Client: The target is a stress response protein from Natrialbaceae.

Target sequence: MPVVAAVDQSDRAVTVVTQAAELADRYDVKLHVVHVGDPTIDFTDVSADALRSQHEEAVPEIVENVQQAASEVATSTANQVDDLEEYEAVGLIGEPSEVIRAYASEHDADYIVVSGRKRRALGQALFGSVSQSLLLNADCPVVSVPHDATDS

Starting nanobody sequence: EVQLVESGGGLVQPGRSLTLSCAASGFSIIIALMTWYRQAPGKQRELVAFIFGGVTKYADSVKGRFTISRDNAKNSIYLQMNSLRPEDTALYYCAATNFVLGPKVPPPQYWGQGTQVTVSS

Predicted complex (target, then binder):
């Protein structure tokens, strides 16, 4: 029953993983670092090879390549976290809030950890559409990690 | 128990249309790789179309005539087949690979029994 860190490619992603890792360690559970890829970037070159082969394994290979690219974002983010030794890097494809929620439900996740965006000019917290959808609709607790852009 | 149940096959004249359905139970199709294959007598099984994460791809032989779609609420996928030709005659299979942790995606884990499509004048 893992902690799921939902990461994008923003500068906030490292903080999300850091907080998710601390939570996973405190509860002695696995950490899954999840990134949802953009299928428009990755599908073009691979599909031609799979269609030519017509073997039943060719379509899994297309999916592997797309998910691998997404999981490399998760891995790259996790590698920026000091002393993080145990995690699963997970690449998913699809509408981010829907697939993250389905993934967490399928694994009986204890928590989903997401980025909260804080706009200091008005002192209000803003959530992206993915984070807001997860906060409203997920079947497990959602932890929002704020990011204060200190003007230094 | 995981099941895939195909339906909608039949005998049709060239140029007509059919819709195949595949109802999945025991897993969520949202993060699954869902694929239609077909196999004509004496031929290798071939890819027809797949859907993964809302992205669809088609074999060249069916592109522009067939459409794969998904209904998440019914946990089902469909294959709309238009402008059917005699060479589309085959046993059509629905196949699924559940999501995979890490870089490896196994071959399809689940297969339906197949539904026969026969296009004949």
């Amino acid at each position: 029953m893992p902690v799921v860190a939902a990461v994008d490619q923003s500068d906030r992603a490292v903080t999300v993983v850091t907080q998710a890792a601390e939570l996973a360690d405190r509860y002695d559970v696995k950490l899954h670092v999840v990134h949802v890829g953009d299928p428009t970037i990755d599908f073009t070159d691979v599909s031609a090879d799979a269609l030519r082969s017509q073997h039943e394994e060719a379509v899994p290979e297309i999916v592997e390549n797309v998910q691998q690219a997404a999981s490399e974002v998760a891995t790259s983010t996790a590698n920026q976290v000091d002393d993080l030794e145990e995690y699963e890097a997970v690449g998913l494809i699809g509408e981010p809030s829907e697939v993250i929620r389905a993934y967490a439900s399928e694994h009986d996740a204890d928590y989903i950890v997401v980025s909260g965006r804080k706009r200091r000019a008005l002192g209000q917290a803003l959530f992206g559409s993915v984070s807001q959808s997860l906060l409203l609709n997920a079947d497990c607790p959602v932890v929002s990690v704020p990011h204060d852009a200190t003007d230094s | 128990e995981v099941q895939l149940v195909e339906s909608g096959g039949g005998l049709v004249q060239p140029g007509r249309s059919l819709t195949l359905s595949c109802a999945a139970s025991g897993f969520s199709i949202i993060i699954a790789l869902m694929t239609w294959y077909r196999q004509a007598p004496g031929k290798q099984r071939e890819l027809v179309a797949f859907i993964f994460g809302g992205v669809t791809k088609y074999a060249d032989s069916v592109k522009g005539r067939f459409t794969i779609s998904r209904d998440n609420a019914k946990n089902s996928i469909y294959l709309q087949m238009n402008s059917l030709r005699p060479e589309d005659t085959a046993l059509y299979y629905c196949a699924a690979t559940n999501f995979v942790l890490g870089p490896k995606v196994p071959p399809p884990q689940y297969w339906g029994q197949g539904t026969q499509v026969t296009v004949s004048s």

Consultant: All structures and binding outcomes here are computer predictions rather than measurements.

Client: Numbering sequentially along each chain, would the nanobody mutant K57L/G102M be preferred over the starting sequence?

Consultant: No, neither is predicted to bind better, so the start remains the parent sequence. In CDR2, K57 rests on target F43 and S47, whereas leucine meets target I62. In CDR3, M102 adds a backbone hydrogen bond to target Q67, with no net benefit.

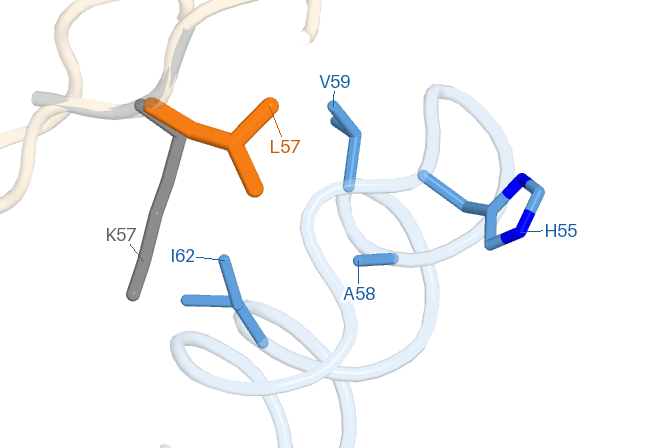
K57L near target H55, A58, V59 and I62, with the old binder laid onto the new pose (old side chain gray, new orange, target blue). Dashes in these pictures mark polar contacts in a single prediction; the text follows the consensus of the predictions, so the two can differ.

Client: Can G102A be regarded as beneficial?

Consultant: No, it is predicted to be detrimental. G102 has no steady target contact, yet the alanine mutant cannot be placed reliably. Contacts don't explain this, particularly as methionine is tolerated alongside K57L.

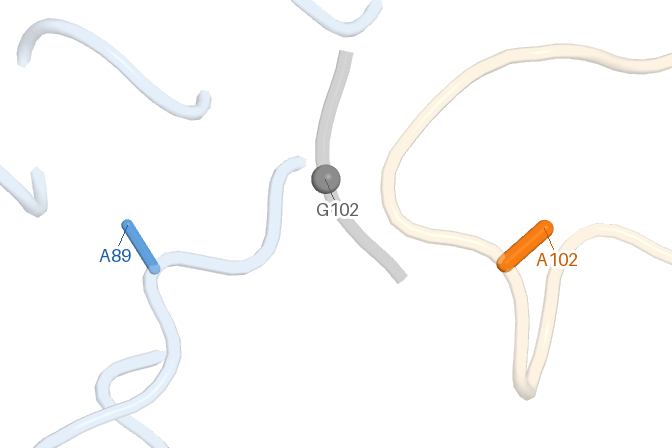
G102A laid onto the earlier design's pose, near target A89.

Client: Does F52I improve or worsen binding?

Consultant: It improves predicted binding and joins the parent sequence. This CDR2 position keeps target V63 and I93 while trading Q67 for F43. The smaller, branched side chain may fit that hydrophobic patch better than a ring.

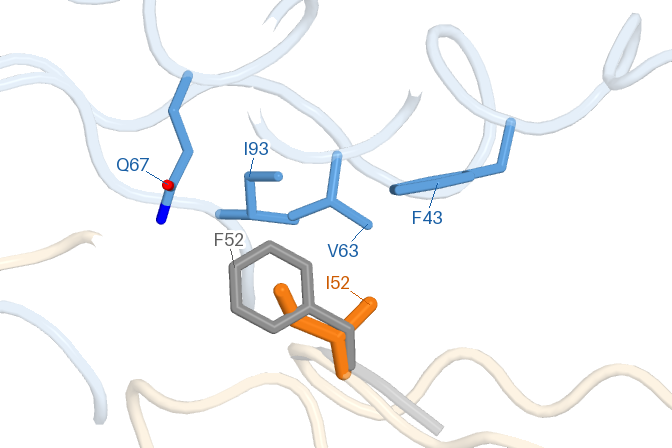
F52I among target F43, V63, Q67 and I93.

Client: Should G53I be considered a downgrade?

Consultant: Yes, a large predicted downgrade. G53 in CDR2 only grazes target P39, I93, G94 and E95, and the mutant has no dependable binding mode. There is probably too little room for isoleucine.

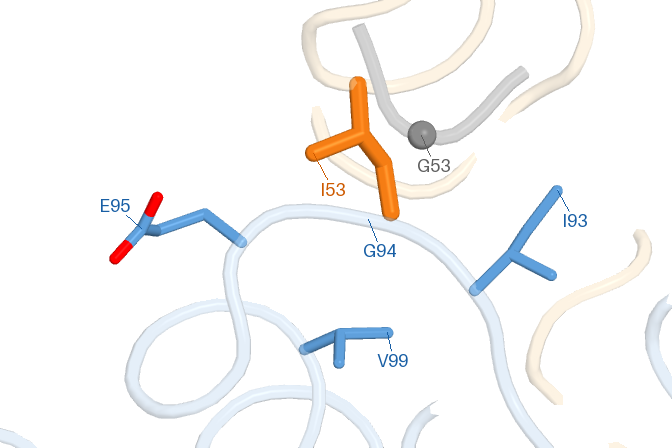
G53I beside target I93, G94, E95 and V99.

Client: Is L33W/I52T a stronger binder than the parent sequence?

Consultant: No, it is predicted to be far weaker, with no convincing placement. L33 in CDR1 normally covers target V59, P60 and V63. Tryptophan may crowd that surface, while threonine puts a hydroxyl into I52's nonpolar surroundings. Either could be responsible.

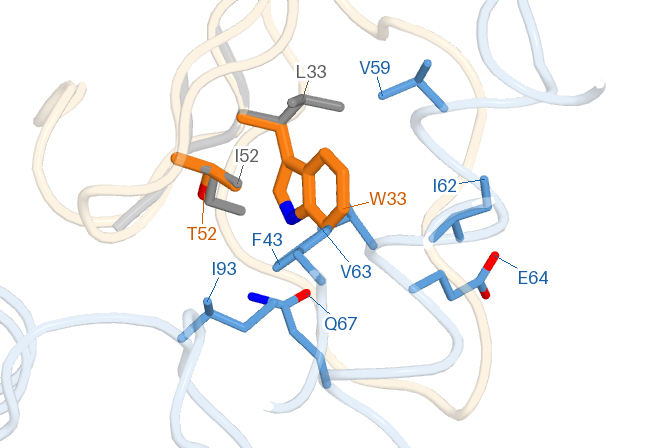
L33W and I52T laid onto the earlier design's pose, near target F43, V59, V63 and I93.

Client: Would I30T/F50S be preferred?

Consultant: No, the parent sequence is expected to bind far better. Its I30 in CDR1 contacts target E98, V99 and A102, and its F50 in CDR2 contacts target L51 and V59. The mutant docks uncertainly, plausibly because two small polar residues offer too little hydrophobic surface.

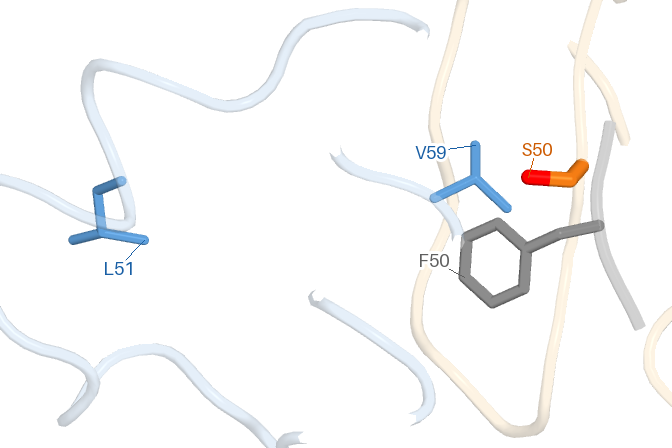
F50S beside target L51 and V59.

Client: Is F50Y/I52L beneficial?

Consultant: No, it is modelled as highly detrimental, leaving no trustworthy complex. Tyrosine adds a hydroxyl near target L51 and V59, and leucine changes the branching against target F43, V63 and I93. The fit may be too exacting even for conservative substitutions, though their effects cannot be separated.

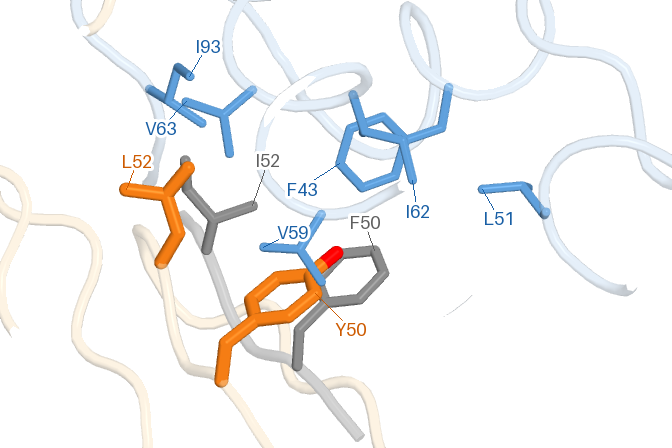
F50Y and I52L near target F43, L51, V59, V63 and I93.

Client: Can you tell me whether I52N/K57E improves or worsens binding?

Consultant: It greatly worsens predicted binding, and the nanobody's placement becomes uncertain. In the parent sequence, K57 only brushes target F43 and L51, so losing I52's hydrophobic packing seems the likelier cause, although the charge reversal may contribute.

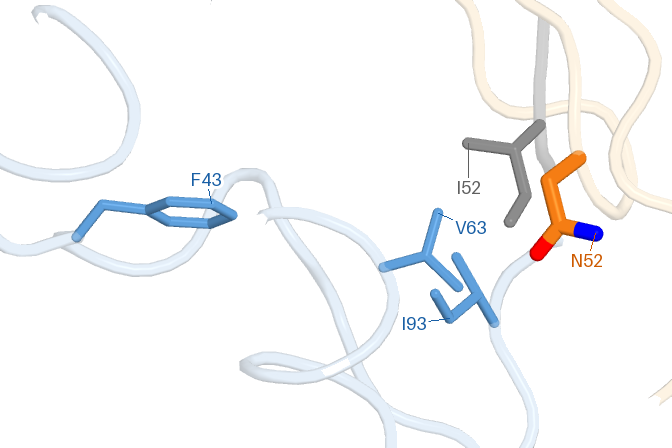
I52N among target F43, V63 and I93.

Client: Is I31L/V105Y a downgrade?

Consultant: No, it is a predicted upgrade and becomes the parent sequence. In CDR1, I31 contacts only target V99, whereas leucine also reaches A102 and Y103 on the same helix. CDR3 position 105 skims target E64 before and after. That points toward leucine's wider coverage, but neither substitution is isolated, and contacts elsewhere change too.

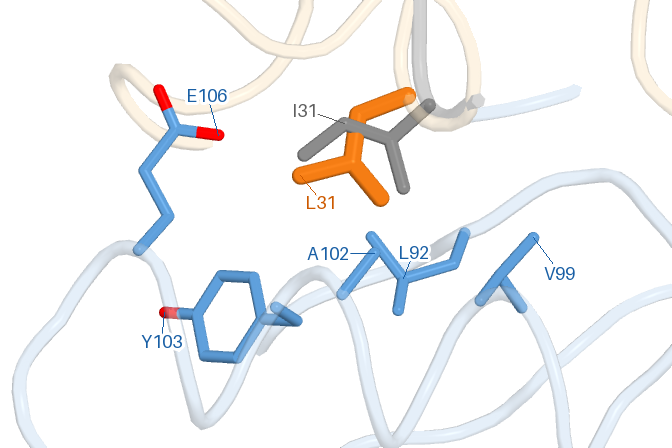
I31L near target L92, V99, A102, Y103 and E106.

Client: Does G53A/P107A bind more strongly?

Consultant: No, its computed binding is weaker. A53 now presses on target I93 and G94, while CDR3 position 107 loses most of its contact with target E64. Binder L47 also leaves target V59. Crowding at 53 would be consistent with G53I, but losing proline's rigidity could also matter.

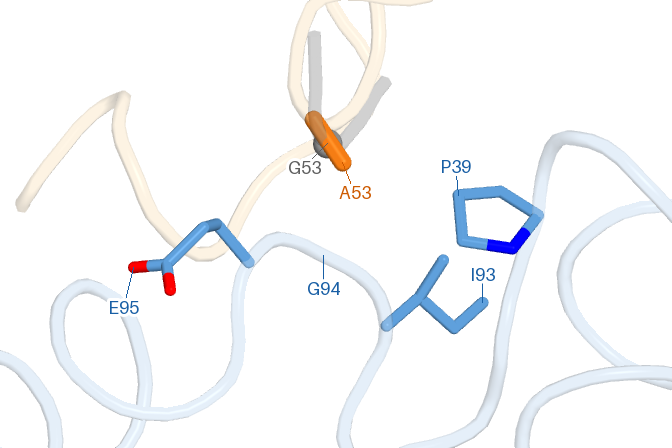
G53A beside target P39, I93, G94 and E95.

Client: Would L101G/Y105G be preferred over the parent sequence?

Consultant: No, neither has a predicted edge, so the parent sequence stays. CDR3 position 101 has no lasting target contact either way, and Y105 gives up only a light touch on target E64. Other contacts rearrange, but these two side chains appear dispensable.

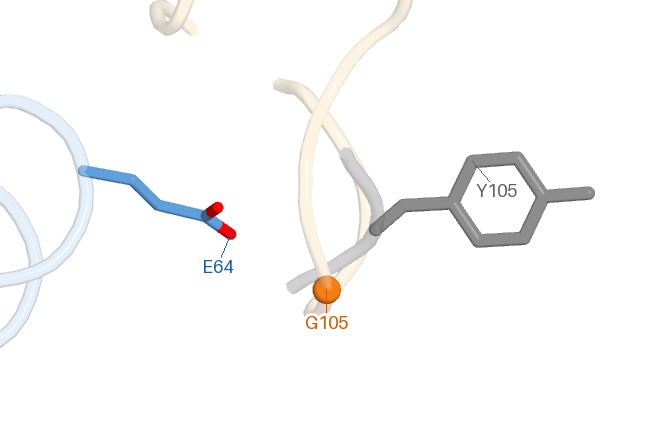
Y105G near target E64.

Client: Can L33R be regarded as beneficial?

Consultant: No, it is predicted to be severely detrimental, and no reliable complex emerges. Leucine lies against target V59, P60 and V63, a nonpolar surface that probably cannot accommodate a long, charged side chain.

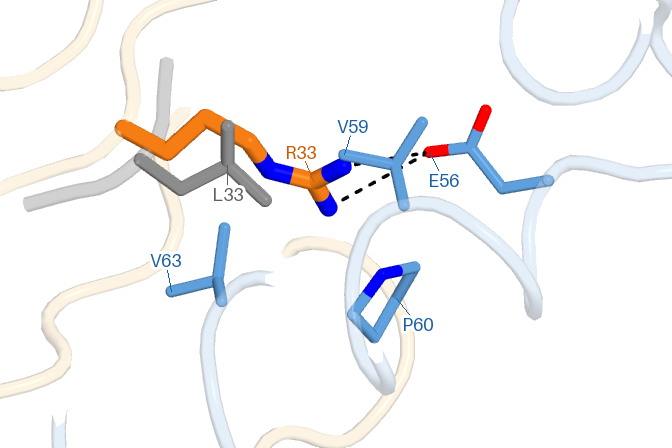
L33R near target E56, V59, P60 and V63.

Client: Does I52K/F99N improve or worsen binding?

Consultant: It worsens predicted binding and shifts the pose. K52 keeps target V63 and I93 but loses F43. In CDR3, F99 contacts target V63, E64 and Q67, with a backbone hydrogen bond to Q67, whereas asparagine merely grazes target Q67 and L92. Both substitutions plausibly cost hydrophobic packing.

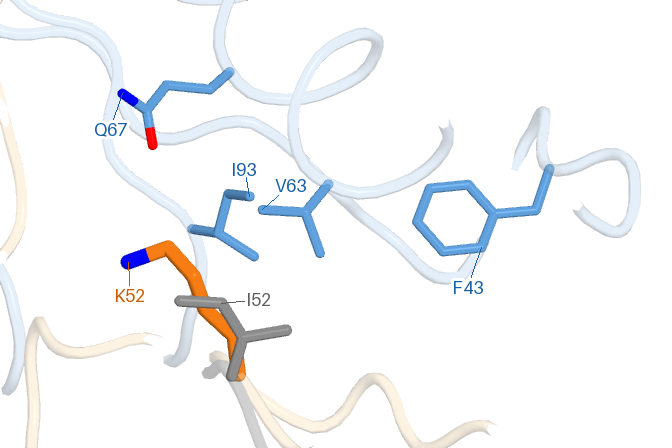
I52K among target F43, V63, Q67 and I93.

Client: Should P103L count as a downgrade?

Consultant: No, it is essentially a lateral move in the predictions and is not kept. P103 in CDR3 has no steady partner, and leucine only just reaches target E88, suggesting a peripheral position.

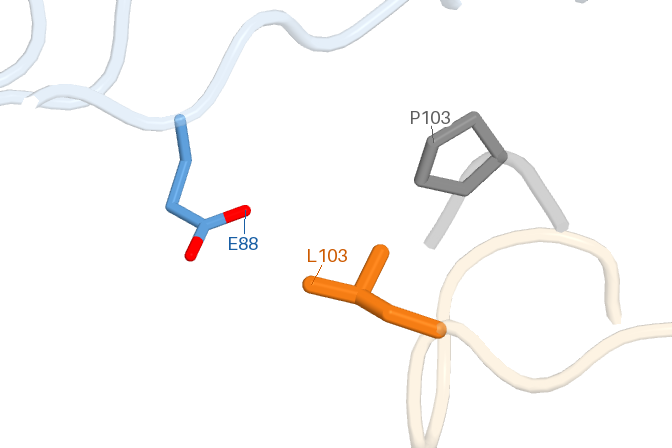
P103L near target E88, with the old binder laid onto the new pose.

Client: Is the L33I mutant a stronger binder?

Consultant: No, it is predicted to be equivalent, so leucine stays. Isoleucine retains target V59 and V63 and exchanges P60 for F43. A similarly sized aliphatic residue apparently does the same job.

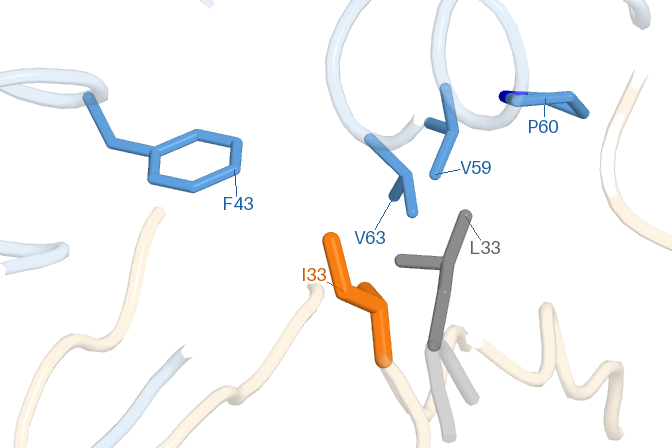
L33I among target F43, V59, P60 and V63.

Client: Would Y58M be preferred?

Consultant: No, expected binding is about the same, and the parent sequence stands. Either side chain at this CDR2 position only brushes target L51, so the ring seems to add little.

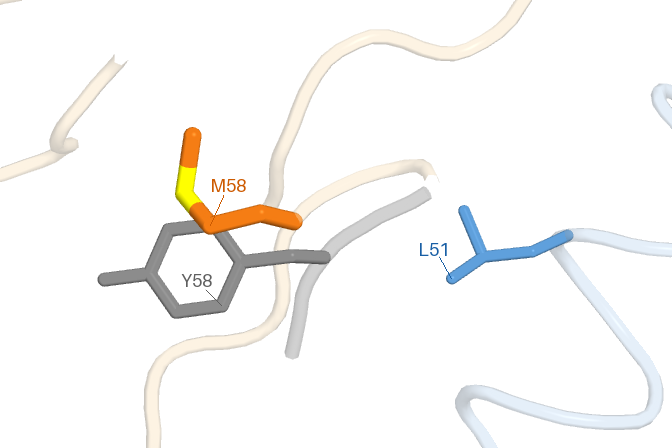
Y58M beside target L51.

Client: Is K57N/V100G beneficial?

Consultant: Yes, the predicted benefit is large, and both substitutions join the parent sequence. K57 leans on target S47, whereas asparagine hydrogen-bonds to the backbone of target F43 and T44 and contacts L51. In CDR3, V100 skims target E106 and H107, whereas glycine forms a backbone hydrogen bond to H107. The short amide may suit the exposed backbone, and glycine may let its loop approach more closely, but neither can be credited alone.

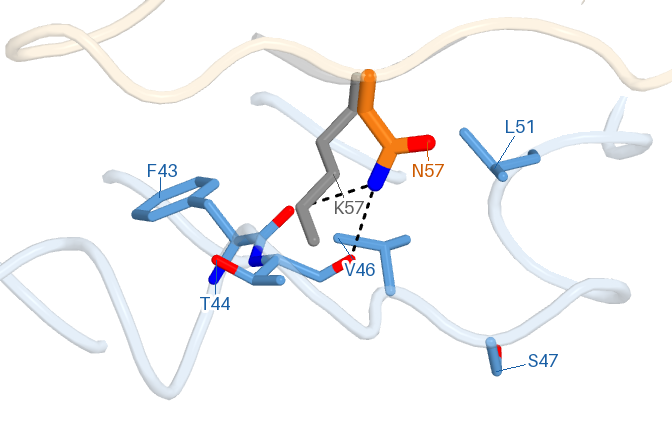
K57N near target F43, T44, V46, S47 and L51.

Client: Which design ranks best overall?

Consultant: The one carrying I31L, F52I, K57N, V100G and V105Y. It is predicted to bind far better than the start, with a confidently modelled interface.

Its sequence: EVQLVESGGGLVQPGRSLTLSCAASGFSIILALMTWYRQAPGKQRELVAFIIGGVTNYADSVKGRFTISRDNAKNSIYLQMNSLRPEDTALYYCAATNFGLGPKYPPPQYWGQGTQVTVSS

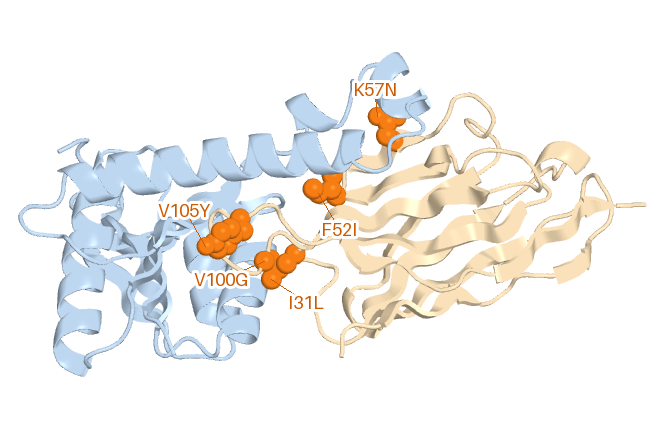
The final complex, with the target pale blue, the binder pale orange and side chains that differ from the start as orange spheres.

Client: What does this target want from a binder?

Consultant: The predictions favor a closely fitted hydrophobic center. Binder L33, F50, I52 and F99 together cover target F43, L51, V59, V63 and I93. Position 33 takes leucine or isoleucine, 52 does best with isoleucine, and the best design retains phenylalanine at 50 and 99. Nearby, aliphatic binder residues I30 and L31 cover the target helix bearing V99 and A102.

Polar contacts surround this center. The predictions favor binder N57 and G100 as a pair, both making hydrogen bonds. Framework Y37 and R45 engage target E56, and framework R70 and N72 engage target E98, though no mutant tests them.

The predictions disfavor arginine at binder position 33, bulk at 53, alanine at 102, and the combinations that put polar or charged residues into the hydrophobic center. Side chains at binder positions 58, 101, 103 and 105 appear to matter little.